The starting design is a 92-residue minibinder that lays two helices and their connecting loop against a PRC-barrel domain-containing protein from Bacillaceae.

Starting binder: MKNLSDKEFEKLRKDIEEALEDLEQLLKDLQENPKYKEEIAKEFEELAKDFKRIMKKYVKPGLSKARLEFYKEAWEEFSELLKEYKKWKAKN

Target: MRTFSRVIGMLIYDMASGNKVGRVKDLCIEEPGRIKGLIIDGKGIFHRAKFLPFSYIHSFGDEGIMVGDHALTPITRKDGQVYYHHFHGIKGKSFITGEGDKLGLLDDVYFEEETGTIVGYEVTDGFFADLSEGKKIVKNPSDLIIGKDTVVVSVLS

Structure prediction before any mutation:
């Protein structure tokens, strides 16, 4: 189990060559609640950020992310794509229930490393974010409706 | 002044080709994704500025015919993308 905040800034290495591929700048989520891939800092003379699909990730180690055979692609900027930071990203958005009850502000996202499956959204009350009692985990939402400043969470049984 | 080695030129050529592809994709994204138009437009403008700077740096007298032809073709493609961007900006 790992969090988005711990993945930001990690180095990425090619398993076959040992060469550095890049550093994680952001994460992209696909519905229904899986990681689509990573945004990595660019190399080359124009420093263009690139997209690394999640399927190429072999493992998340303590010192870096290992990738197997891989191909970097240009970043897509379609409506409906959810980033942690970019394009009005989900970090810091207000999570509310379908009944209008405030759950908190999104601080972090928990996922399974092997599958990229998102298992929980960590929210805070904003002022007490440094205290453990100010944080809670929204587990297994059935649906997310993502607006400009808010996320409406449905938890169905 | 010393020109790029063949290996250095090949790397630059690939970087220039990728930048042109990115500029083209940014224009498509800009037209299809109005929610993010300000961020996409800023990204296009920054890459276009860098493209101009790099072309000024490497397009110098004494280039081989093949290298000069590549830079000319790249600049022509860039100029069309920039013209298309300016047309979009005038409407938006």

The site is made mostly of target loops. At one end, the binder's helices gather around target Ile45 and Phe46. In the middle, acidic binder side chains meet target Arg48 and Arg77, and at the far end the binder's loop reaches target Lys78, Asp79, Phe87 and His88. All structures and binding changes here come from a model that predicts and scores each interface, and none is measured.

## E43Q and Y58I

What happens if the binder's second helix takes E43Q and Y58I together? The pair is predicted to weaken binding, so the starting design remains the incumbent. Binder Glu43 forms salt bridges with target Arg48 and Arg77, whereas neutral Gln43 only grazes target Ile75 and Phe87. Binder Ile58 also loses the tyrosine's contact with target Ile45. Either loss could be responsible.

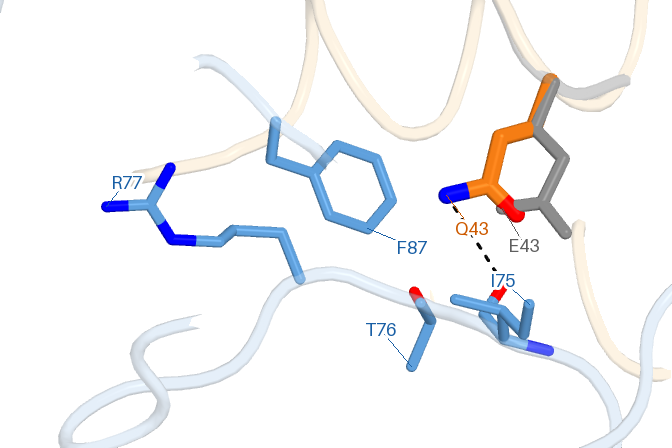
E43Q is shown near target Ile75, Thr76, Arg77 and Phe87, with the old side chain gray, the new one orange and target residues blue. Each close-up shows one of several predicted models, with close polar atoms joined by dashes; the text goes by what most predictions agree on, which may be fewer bonds.

## N33I

How does N33I fare in the binder's loop? It is predicted to be tolerated, ranking about level with the incumbent, and is not kept. Isoleucine gives up a hydrogen bond to the backbone of target Asp79 but rests against target Arg77 as well as Lys78, perhaps an even trade.

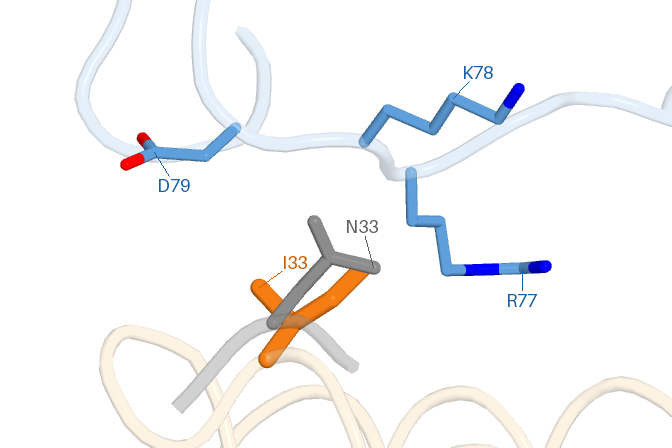
N33I is shown beside target Arg77, Lys78 and Asp79.

## A19L

What does a larger side chain, A19L, do in the first helix? The candidate ranks far worse. Binder Ala19 lies against target Phe46, and with leucine there the model cannot place the binder reliably. The likely reading is that the target's ring leaves little room beyond a methyl group.

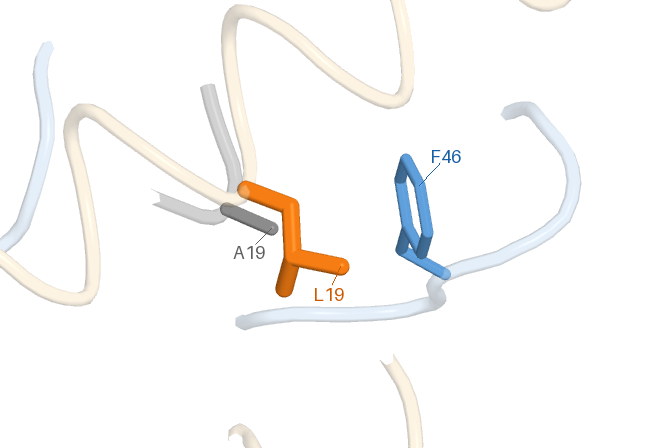
A19L is shown with target Phe46.

## D15L

Would the hydrophobic mutation D15L suit the same patch? By the model, this candidate is far less likely to bind. Binder Asp15 fits against target Gly44, Ile45 and Phe46 and hydrogen-bonds to the backbone of that isoleucine. Leucine cannot make this bond, which may be why no dependable arrangement of the complex emerges.

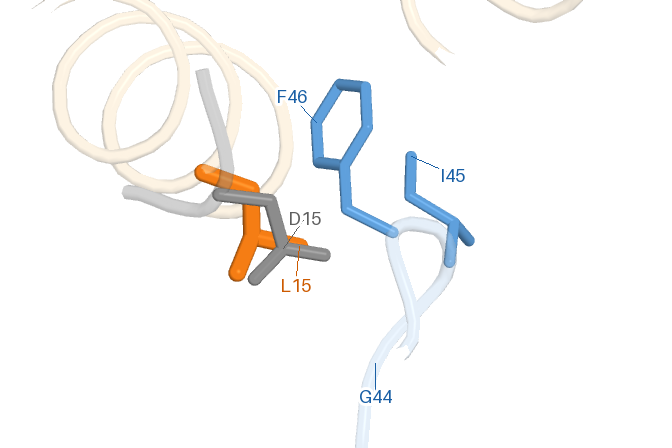
D15L is shown with target Gly44, Ile45 and Phe46.

## P34S

What comes of P34S, in the binder's loop? It is predicted to strengthen binding, and this candidate becomes the incumbent. Binder Pro34 has no consistent contact with the target, while serine hydrogen-bonds to target Asp79 through both side chain and backbone. Proline has neither a hydroxyl nor a backbone NH to offer, which plausibly explains the gain. Binder Asn33 releases its own bond to that aspartate, and binder Gln25 settles against target Pro74 and Thr76.

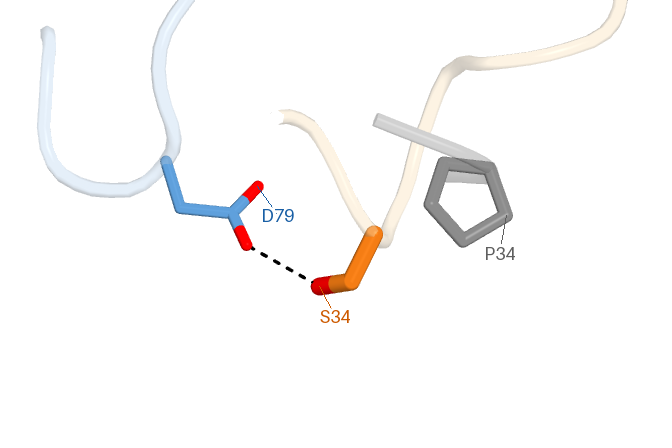
P34S is shown beside target Asp79.

## D29E

With Ser34 in the binder, what does lengthening an acid through D29E achieve? The candidate is inferior by the score. Binder Glu29 keeps the aspartate's salt bridge to target Arg77 and the hydrogen bond to its backbone, but leaves target Thr76. Binder Gln25 also parts from target Pro74 and Thr76, and binder Glu32 loses its salt bridge to target Lys78. The extra length seems to disturb the neighbours.

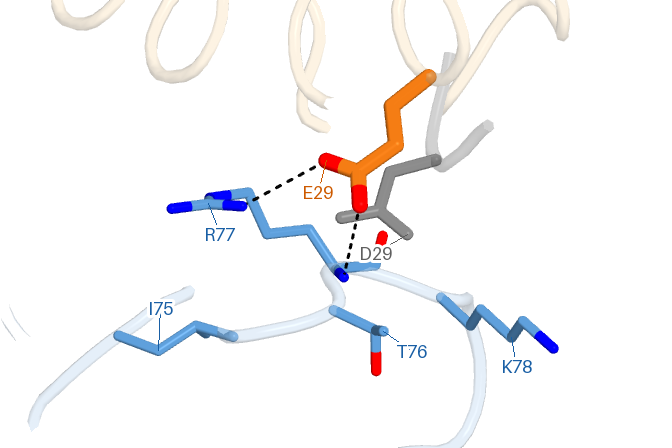
D29E is shown with target Ile75, Thr76, Arg77 and Lys78.

## E18W and E21A

Suppose the first helix trades two glutamates, through E18W and E21A: what follows? The pair is predicted to be advantageous and joins P34S in the incumbent. Binder Glu18 lies against target Lys50 alone, while Trp18 spreads its broad ring over target Lys50, Leu72, Thr73 and Pro74. Binder position 21 only brushes the target before and after. The contacts point toward the tryptophan, but the two mutations are not tested separately.

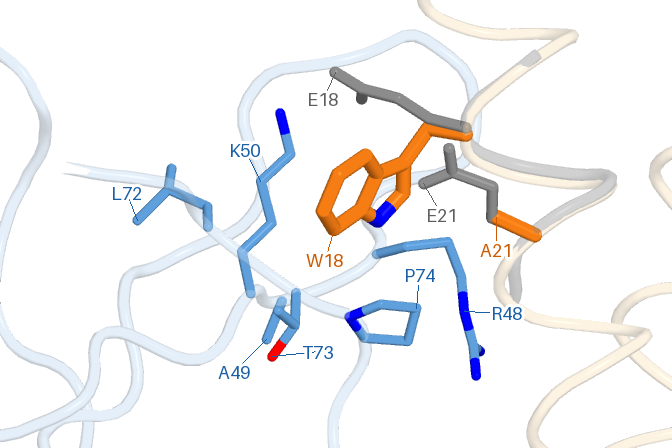
E18W and E21A are shown near target Lys50, Leu72, Thr73 and Pro74.

## N33F

How does the binder's loop take an aromatic ring, N33F? The candidate ranks worse. In this incumbent, binder Asn33 lies along target Arg77 and hydrogen-bonds to its backbone, whereas Phe33 merely skims target Asp79. Binder Ser34 shifts from target Asp79 to the Arg77 backbone. Since isoleucine is tolerated here in the starting design, the ring's bulk may matter more than the lost polarity.

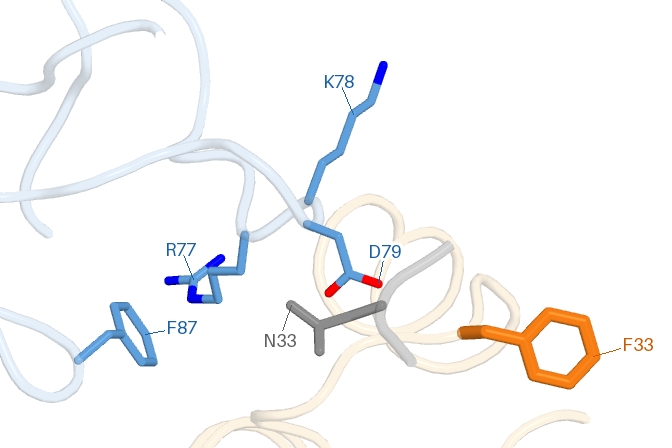
N33F is shown with target Arg77, Lys78, Asp79 and Phe87.

## Q25Y and F51L

What if one helix gains a ring and the other loses one, with Q25Y and F51L? Together they are predicted to weaken binding greatly. Binder position 25 still meets target Pro74 and Thr76, and position 51 still meets target Phe46, so their own contacts do not explain the drop. Elsewhere, binder Leu12, Ile16 and Leu26 separate from target Ile45, Phe46 and Arg77 respectively, suggesting that the first helix sits differently.

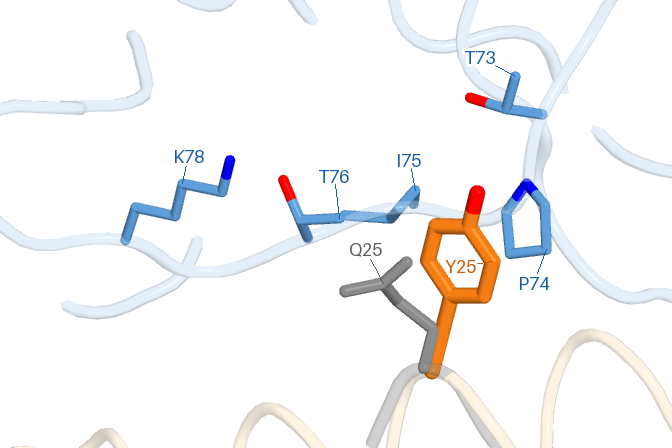
Q25Y is shown near target Thr73, Pro74, Ile75 and Thr76.

## E39K

What does the charge reversal E39K do in the second helix? It is predicted to be damaging. Binder Glu39 touches and hydrogen-bonds to target His88, while lysine leans on target Phe87 instead, and binder Asn33 lets go of target Arg77. The lost bonds may account for this, and a positive charge may also be unwelcome near so basic a site.

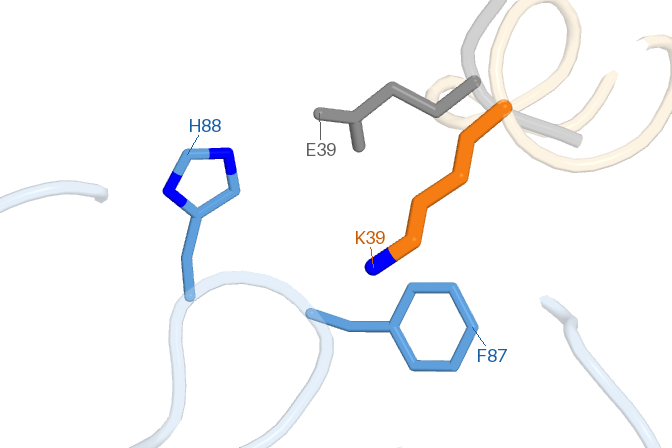
E39K is shown beside target Phe87 and His88.

## E43T

How does the single mutation E43T compare with the incumbent? It is far inferior by the score. Binder Glu43 bridges target Arg48 and Arg77, but short, neutral threonine hardly reaches the former. With binder Tyr58 unchanged this time, the cost belongs to position 43, probably through the missing salt bridges.

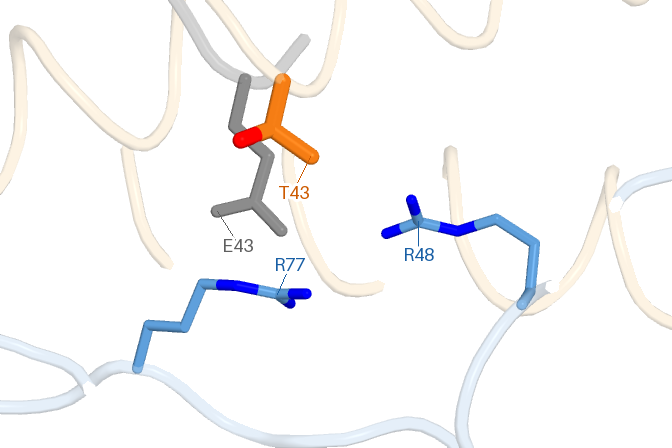
E43T is shown with target Arg48 and Arg77.

## Y36H and I40T

What about smaller, more polar side chains, Y36H and I40T, where the loop meets the second helix? The candidate is much less likely to bind, by the model. Binder His36 keeps the tyrosine's contact with target Phe87 but loses His88. Binder Thr40 keeps target Arg77 but loses Phe87. Thinner cover over these target rings is a reasonable explanation, though the blame cannot be divided.

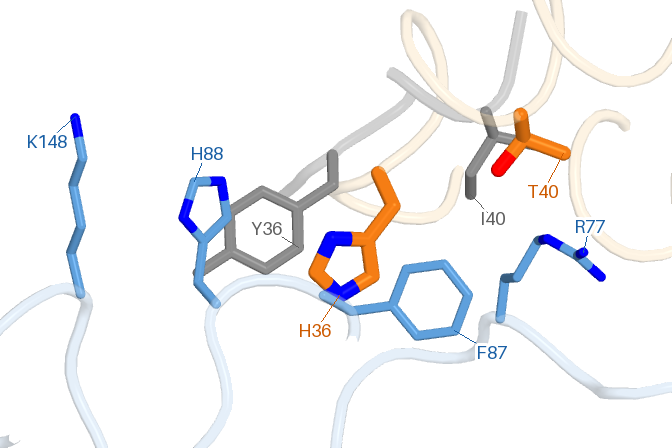
Y36H and I40T are shown near target Arg77, Phe87, His88 and Lys148.

## D22E

How much does one added methylene matter in D22E? The mutation is predicted to be severely damaging. Binder Asp22 forms salt bridges from the first helix to target Arg48 and Arg77, and with glutamate the model finds no convincing placement. The charge is unchanged, so the spacing probably suits the shorter acid.

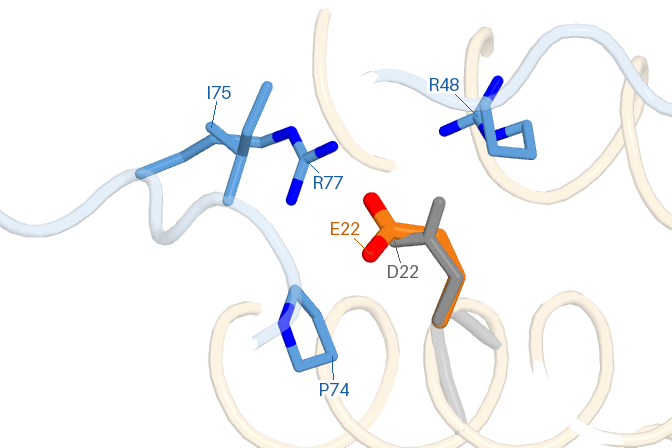
D22E is laid onto the incumbent's pose, with target Arg48, Pro74, Ile75 and Arg77.

## E43P

And what of proline in the second helix, E43P? It ranks far worse. The salt bridges to target Arg48 and Arg77 give way to a faint touch on Arg48, and binder Glu32 loses target Lys78. Proline may strain the helix, but the missing negative charge is what it shares with glutamine and threonine here.

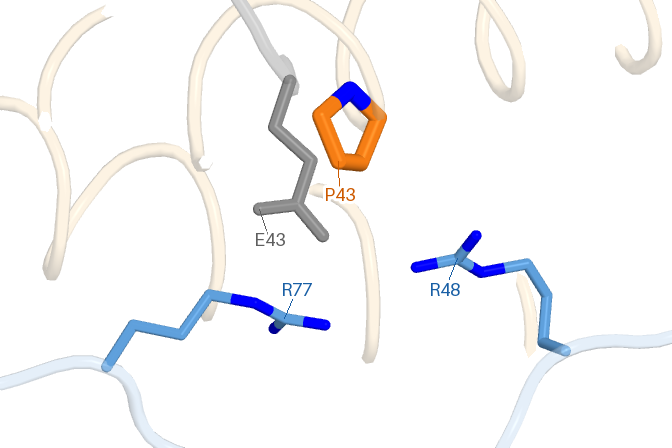
E43P is shown beside target Arg48 and Arg77.

## W18D and I54V

Where do W18D and I54V leave the binder? They are predicted to weaken binding sharply. Binder Asp18 retains target Lys50 but gives up the tryptophan's reach to Leu72, Thr73 and Pro74. Binder Val54 meets target Ile45 and Phe46 as isoleucine does, while binder Glu39 loses target His88. This fits a useful role for the large ring, although the valine may contribute to the decline.

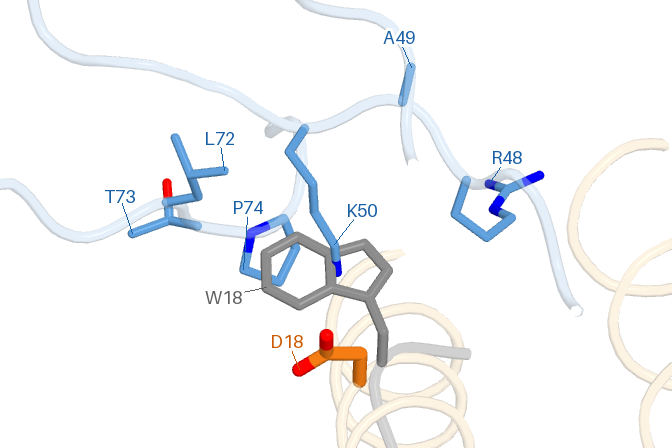
W18D is shown near target Lys50, Leu72, Thr73 and Pro74.

## D15I

What does the β-branched side chain of D15I bring? The candidate ranks far below the incumbent. Binder Ile15 keeps only target Phe46, losing Gly44 and Ile45 along with the backbone hydrogen bond. Binder Leu12 and Ile16 come away from the same patch. Leucine and isoleucine both fare badly here, suggesting that the aspartate's bond helps position this target loop.

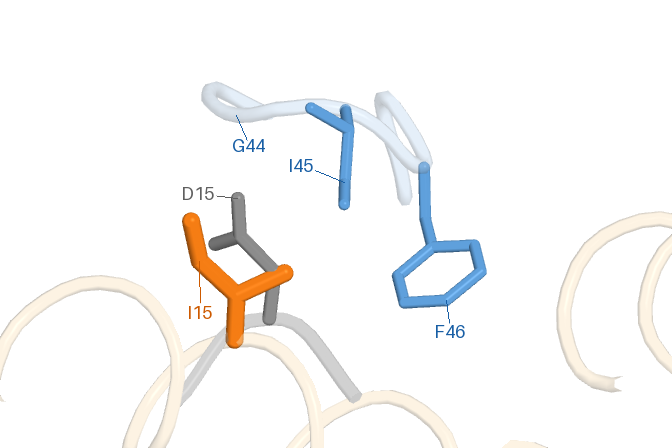
D15I is shown with target Gly44, Ile45 and Phe46.

## L47I

What changes when leucine becomes its isomer, in L47I? The mutation is predicted to be highly damaging. From the second helix, binder Leu47 touches target Phe46 and Arg48, whereas isoleucine reaches only the arginine. Binder Asp29 and Asn33 also loosen their hold on target Arg77. Branching nearer the backbone apparently spoils the fit, even at equal size.

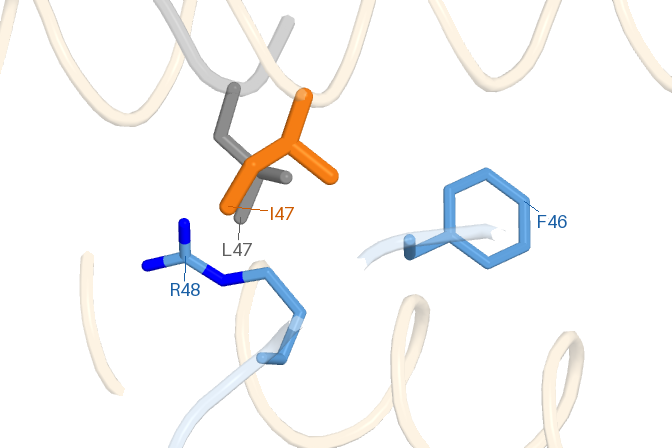
L47I is shown beside target Phe46 and Arg48.

## The resulting design

The best design overall is the candidate carrying P34S, E18W and E21A. It ranks far better than the start, and its interface is predicted with confidence.

Final binder: MKNLSDKEFEKLRKDIEWALADLEQLLKDLQENSKYKEEIAKEFEELAKDFKRIMKKYVKPGLSKARLEFYKEAWEEFSELLKEYKKWKAKN

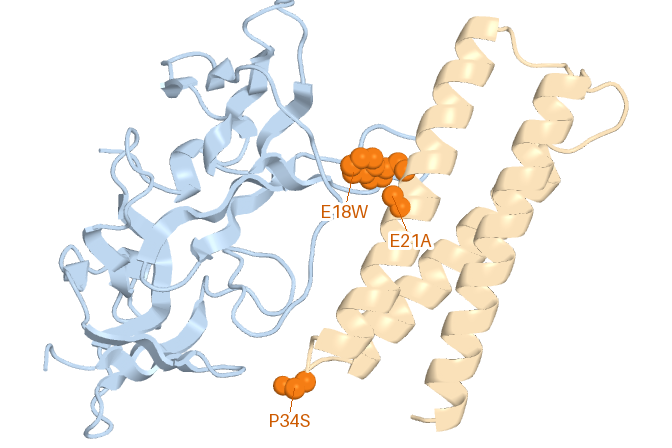
The final complex is shown with the target pale blue, the binder pale orange and the side chains from E18W, E21A and P34S as orange spheres.

What, then, does this target want? Around target Ile45 and Phe46, the predictions favor a closely fitted hydrophobic cradle of binder Leu12, Ile16, Ala19, Leu47, Phe51, Ile54 and Tyr58, with binder Asp15 bonding to the target's backbone. Facing target Arg48 and Arg77, they favor acids of particular lengths: aspartate at binder positions 22 and 29, and glutamate at 43.

Toward the edges, they favor binder Ser34 as a hydrogen-bond donor to target Asp79, and a broad ring at binder position 18, seen only alongside Ala21, across target Lys50 and Leu72 to Pro74. Binder Tyr36, Glu39 and Ile40 cover target Phe87 and His88.

On the binder, the predictions argue against aliphatic replacements at 15, added bulk at 19, a phenyl ring at 33, a positive charge at 39 and loss of the acid at 43. They also disfavor seemingly mild changes of shape, such as a longer acid at 22 or 29 or a β-branch at 47.